Researcher: Which surface does this 81-residue minibinder cover on its target, a FeoA family protein from Synergistales?

The target is: MDVSLLRVKDGGWCVIRRMPSGEAALRLEALGLRPGKRIQKISGMPFHGPVTVCVDGRQVAIGHGVAARISVDTNLQGGSEEVCL

The starting binder is: SKEEAKAKGEEVIEEYKGKLEAAGITEEQAREVVNDIADFQLELSPKEIFAIILRYGLAKAKGLEVVADREDYLRVIKALQ

Structure prediction before any mutation:
Amino acid sequence: MDVSLLRVKDGGWCVIRRMPSGEAALRLEALGLRPGKRIQKISGMPFHGPVTVCVDGRQVAIGHGVAARISVDTNLQGGSEEVCL
Amino acid sequence: SKEEAKAKGEEVIEEYKGKLEAAGITEEQAREVVNDIADFQLELSPKEIFAIILRYGLAKAKGLEVVADREDYLRVIKALQ
Repeated sequence: MDVSLLRVKDGGWCVIRRMPSGEAALRLEALGLRPGKRIQKISGMPFHGPVTVCVDGRQVAIGHGVAARISVDTNLQGGSEEVCL
Repeated sequence: SKEEAKAKGEEVIEEYKGKLEAAGITEEQAREVVNDIADFQLELSPKEIFAIILRYGLAKAKGLEVVADREDYLRVIKALQ
């Protein structure tokens, strides 16, 4: 079942299933966020601040509304040994 | 207009300079957010402008790549209400 990235628990892993359209999505794709990519939600910020994720070992801050429109699959097995710096 | 929005943003940066410095947000980082506000054609109060800078400027200060749009900034404003 696909859920919004906002619903992923802090530290949770997920796979991107669908990206929103628009300029922000193009910028995120350039940073490696695309359907099929495995990412980790690091944290959200209170009061609708950006959501931080780790992709390919680096952190990216995604605006709250953009993150709400990213669909991910959280039904994953196993943890990751990658370190997000 | 964009010029009026940028001028208002510069006033906010100066008004909140001490708080920005305490948070580790440079004026350049704050100005990037102000430019986005102007590009998004948002009419905001000084308090609202600062609230957006605090959230998205802080991410920049941490060295993160930040991707946000107009709705993201509006969500911050809505949370202040």

Modeller: It covers the target's Q59–I62 strand, a helix bearing A24, R27, L28 and L31, the M45–P50 loop, and the stretch from G63 to R69. Binder E65 and V67 pair with the strand through backbone hydrogen bonds, while the binder's third and fourth helices meet the loop and the H64 region. All structures and effects here are computed predictions, not measurements.

Researcher: The template is the best design so far, initially this one. What does R55V in its third helix do?

Modeller: Predicted binding is about unchanged. Arginine lies against target M45 and G49 and hydrogen-bonds to the F47 backbone, whereas valine only grazes that loop. Binder Y56 and R75 also lose contacts, perhaps offset by binder L80 settling against target F47.

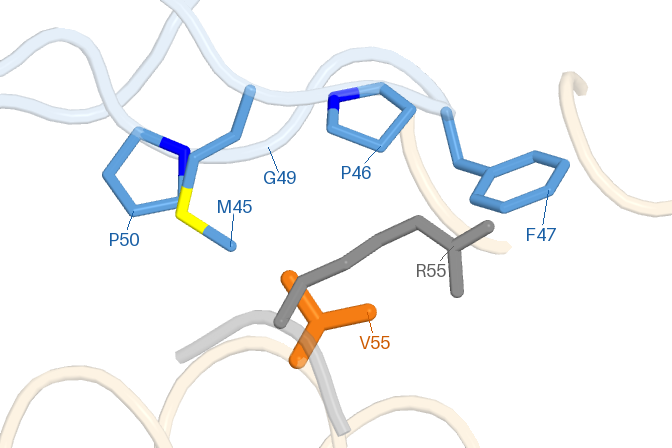
R55V beside target M45, F47, G49 and P50, with the old side chain gray, the new one orange and target residues blue. In every panel, a dashed line is a polar contact in that particular model; the description keeps to bonds found in a majority of the models.

Researcher: And V67A, in the binder's strand?

Modeller: The modelled interaction gets weaker. Alanine keeps the backbone bonds to target A61 and G63, but of valine's packing against A24, R27 and L28, only the L28 contact survives. A lone methyl group probably underfills the site.

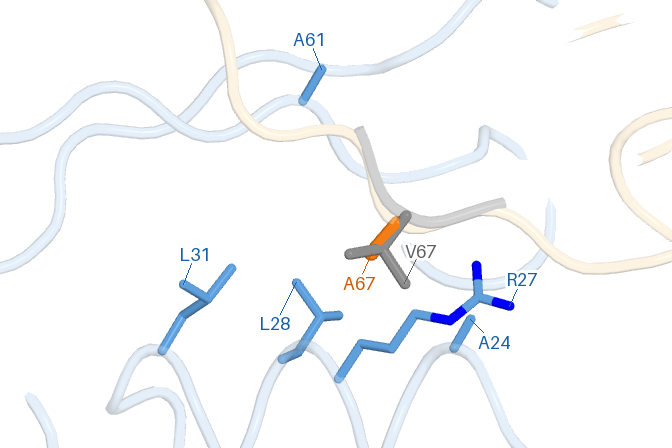
V67A with target A24, R27, L28, L31 and A61.

Researcher: How does Y56S, in the third helix, fare?

Modeller: It brings a large predicted loss. Tyrosine rests on target P50 and G63 and hydrogen-bonds to the H64 backbone. With serine the binder cannot be placed reliably, suggesting that the ring is an anchor.

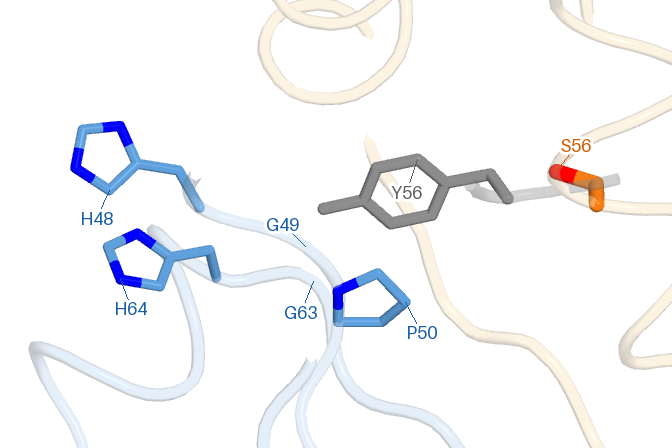
Y56S near target P50, G63 and H64.

Researcher: What about V76L in the fourth helix?

Modeller: It scores level with the template, which stays. Both side chains only brush the target loop around F47 and H48. Binder R55 and Y56 lose their hydrogen bonds to the target backbone at no evident cost.

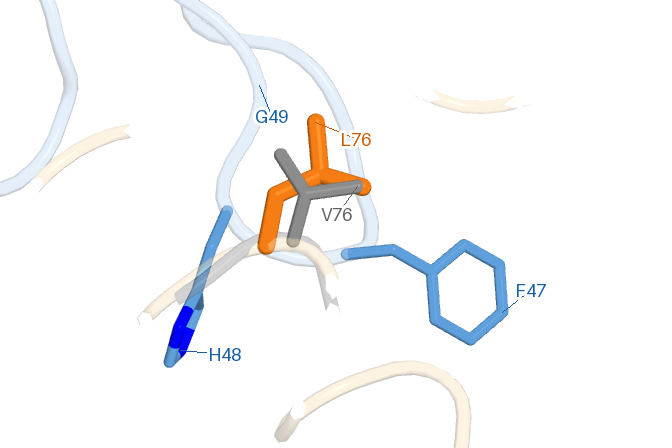
V76L beside target F47, H48 and G49.

Researcher: Suppose R55E, E71K and R75A come together?

Modeller: That variant is disfavored by the calculation. Position 55 retains only target G49, and reversing the charge at 71 removes a salt bridge to target R69. Alanine at 75 keeps target H48 but gives up H64 and G65. No single swap can be blamed.

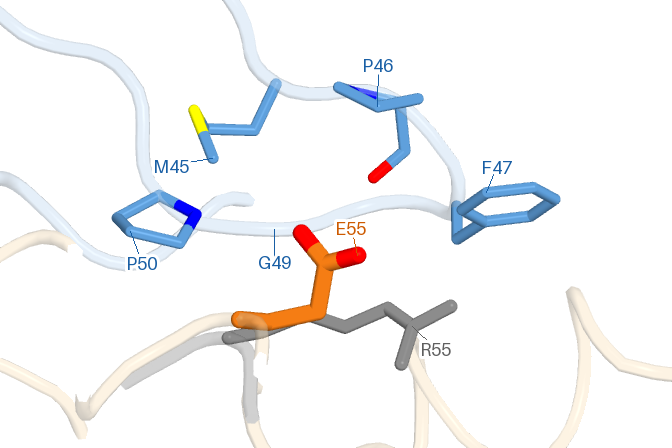
R55E with target M45, F47, G49 and P50.

Researcher: And A79S, further along the fourth helix?

Modeller: There is no appreciable predicted change. Alanine touches target F47 and H48, while the more polar serine keeps only H48, so that F47 contact seems dispensable.

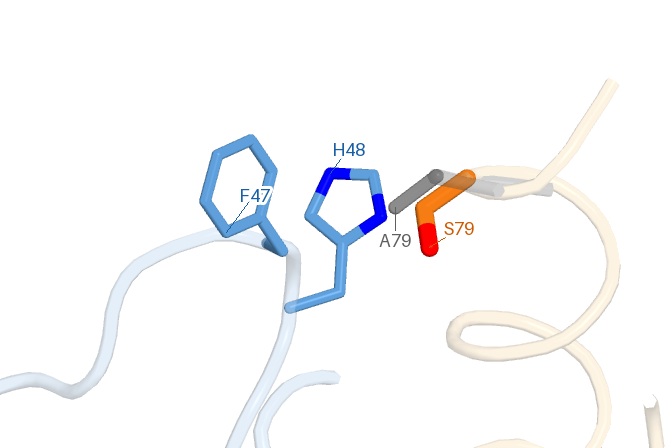
A79S next to target F47 and H48.

Researcher: What happens with R55W?

Modeller: Predicted binding is far weaker, and no dependable arrangement emerges. Flexible arginine can lie along target M45 and G49, where a broad, rigid indole may not fit.

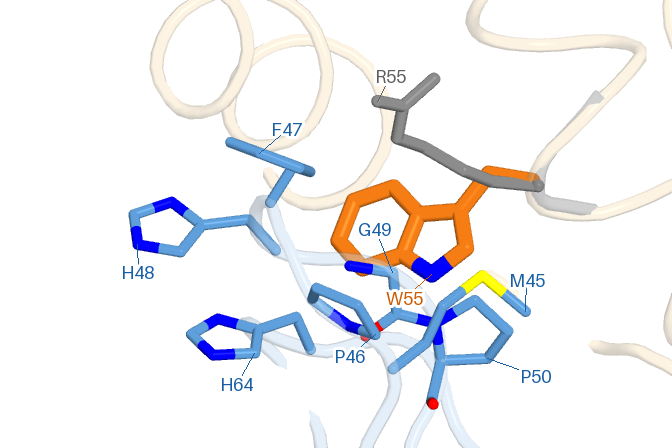
R55W laid onto the earlier design's pose, near target M45, F47, G49 and P50.

Researcher: And R55A?

Modeller: This is a predicted gain, and it becomes the template. Alanine gives up arginine's loop contacts and only skims target M45 and P50, while binder Y56 loses its bond to target H64. The contacts don't explain the gain.

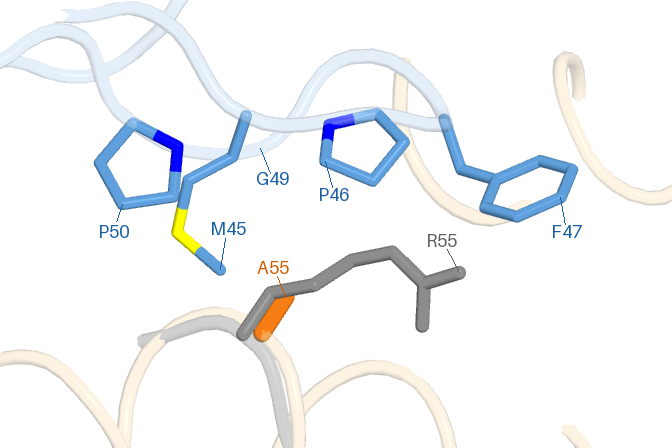
R55A beside target M45, F47, G49 and P50.

Researcher: On that template, what does V67T do?

Modeller: It scores far below, with no trustworthy placement. Threonine is shaped like valine but trades a methyl for a hydroxyl, which is probably costly to bury where valine meets target A24, R27 and L28.

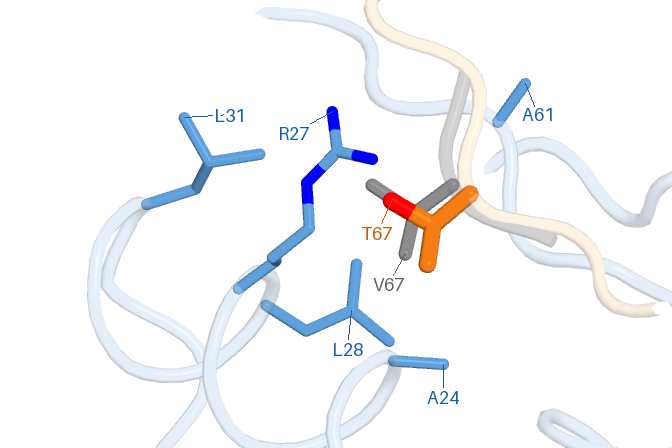
V67T among target A24, R27, L28, L31 and A61.

Researcher: How about A55H?

Modeller: The calculation strongly disfavors it. Alanine sits lightly by target M45 and P50, but with histidine the binder's position becomes uncertain. As with tryptophan, a ring seems hard to accommodate here.

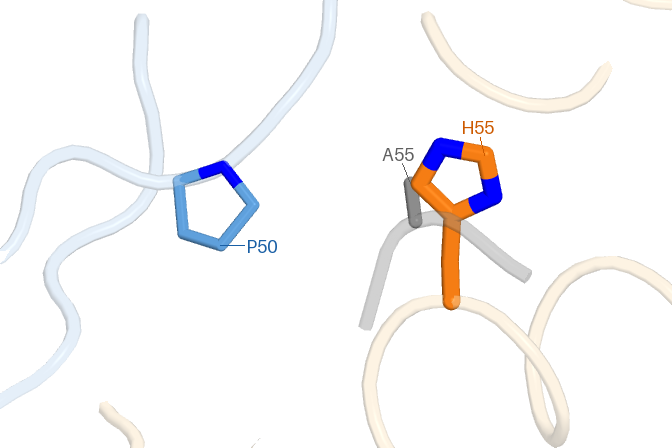
A55H next to target P50.

Researcher: And A68S, in the loop after the binder's strand?

Modeller: The modelled interaction holds steady, so alanine stays. It has only a glancing contact with target G63, and serine adds another with A24. Binder V66 gains packing against target A61 without apparent benefit.

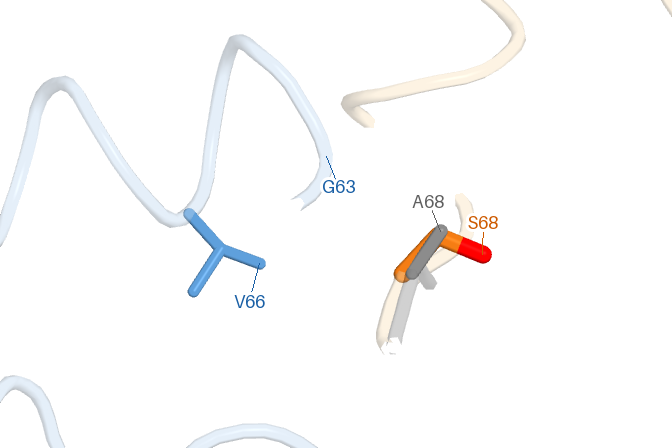
A68S near target G63 and V66.

Researcher: What comes of V67E?

Modeller: A large predicted loss, with no credible bound arrangement. Glutamate would bring a charge into valine's largely nonpolar site by target A24 and L28, and nearby R27 apparently cannot compensate.

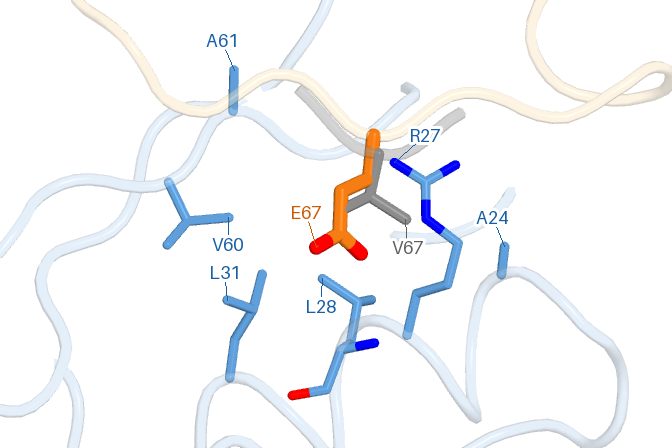
V67E laid onto the earlier design's pose, with target A24, R27, L28 and L31.

Researcher: And R75D, in the fourth helix?

Modeller: Predicted binding is weaker. Arginine stretches across target H48, H64 and G65 and hydrogen-bonds to H64, whereas aspartate hardly reaches them. Shorter length, reversed charge or both could be responsible.

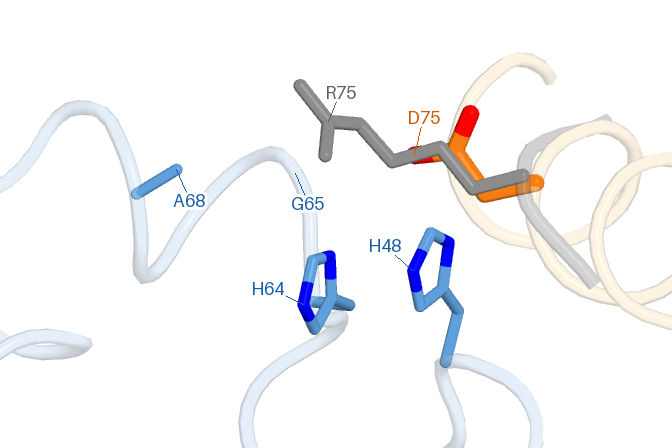
R75D beside target H48, H64 and G65.

Researcher: What if R75L, V76H and A79W are combined?

Modeller: The modelled interaction gets much weaker. Binder H76 hydrogen-bonds to the backbone of target F47, and binder W79 to target H48. However, leucine drops arginine's contacts with target H64 and G65, and binder Y56 leaves target G63. The new bonds apparently fail to cover the costs, though the swaps' effects can't be separated.

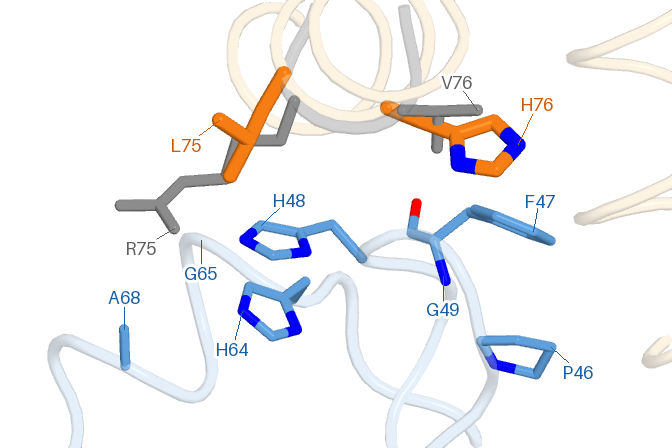
R75L and V76H with target F47, H48, H64 and G65.

Researcher: How does A55Q compare?

Modeller: It scores about even with the template, so alanine is kept. Glutamine reaches further and hydrogen-bonds to the backbone of target P46. Size alone therefore seems not to govern this position, since a flexible, neutral chain is tolerated.

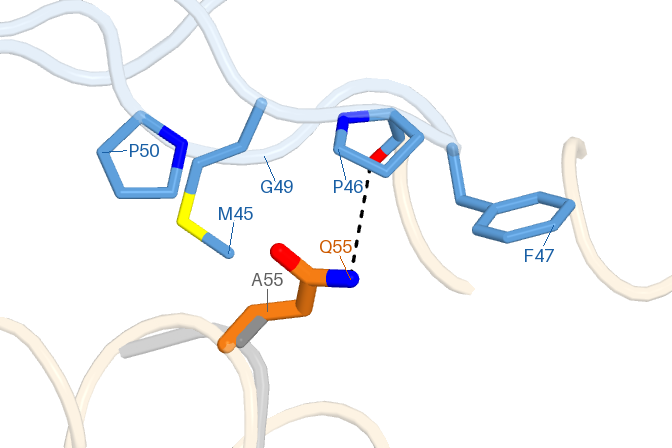
A55Q near target M45, P46 and P50.

Researcher: And A59P, in the third helix?

Modeller: The calculation favors it, and it is carried forward. Alanine scarcely meets target A61, while proline packs against it. Binder V66 also gains contact with A61 as binder L64 loses it. Proline often strains a helix, but here its ring may fill a gap.

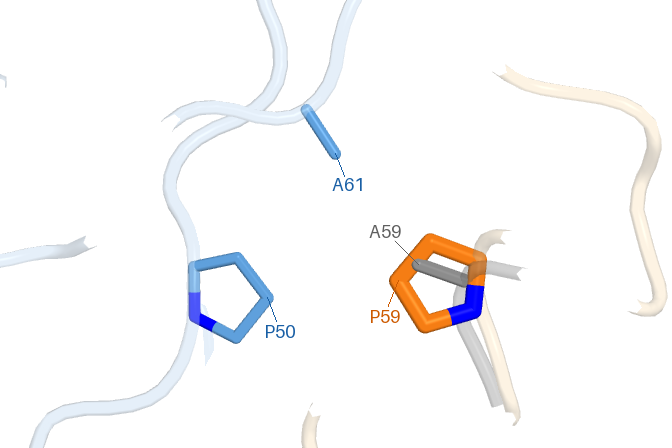
A59P with target P50 and A61.

Researcher: What does Q41E, in a binder loop, do?

Modeller: It scores far below the new template. Neither glutamine nor glutamate makes lasting contact with the target, so the contacts leave this unexplained.

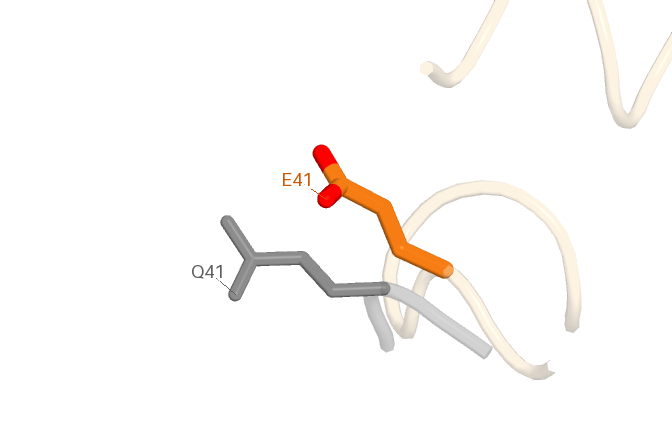
Q41E, with no target residue close enough to be drawn.

Researcher: And Y56F, L64A and D69T together?

Modeller: They give a large predicted gain and form the new template. Phenylalanine keeps the ring on target P50 but leaves G63. Alanine at 64 meets target Q59 and V60, where leucine meets T52 and Q59. Threonine gives up aspartate's salt bridge to target R69, and binder D72 and R75 also lose hydrogen bonding.

Meanwhile, binder K62 and E65 gain backbone hydrogen bonds with target Q59, and binder P59 reaches target M45. The smaller residue at 64 may let the strand pairing extend, but no variant isolates it.

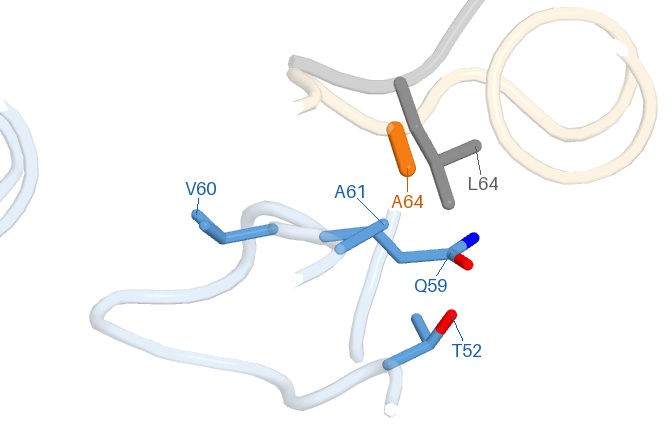
L64A beside target T52, Q59, V60 and A61.

Researcher: Which design comes out best overall?

Modeller: That one, carrying R55A, Y56F, A59P, L64A and D69T. Its predicted binding is far stronger than the starting design's, and its interface is modelled with confidence.

Its sequence is: SKEEAKAKGEEVIEEYKGKLEAAGITEEQAREVVNDIADFQLELSPKEIFAIILAFGLPKAKGAEVVATREDYLRVIKALQ

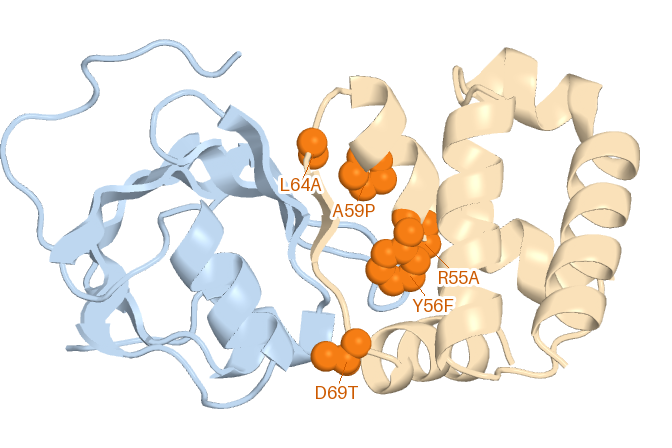
The whole final complex, with the target pale blue, the binder pale orange and side chains that differ from the start as orange spheres.

Researcher: So what does this target want from a binder?

Modeller: The predictions favor a binder strand that pairs with the backbone of target Q59, A61 and G63, with valine at 67 against target A24, R27 and L28. They also favor an aromatic ring at 56 on target P50 and proline at 59 against target A61. Alanine or glutamine suits binder position 55, and arginine is preferred to aspartate at 75. Binder F56, A64 and T69 are supported only as a set.

In the binder, the predictions argue against rings at 55, serine at 56, glutamate at 41, and shrinking valine 67 or making it polar or charged. Extra hydrogen bonds to the target's M45–P50 loop come with no predicted gain in these variants, so nonpolar fit and strand pairing look like the better priorities.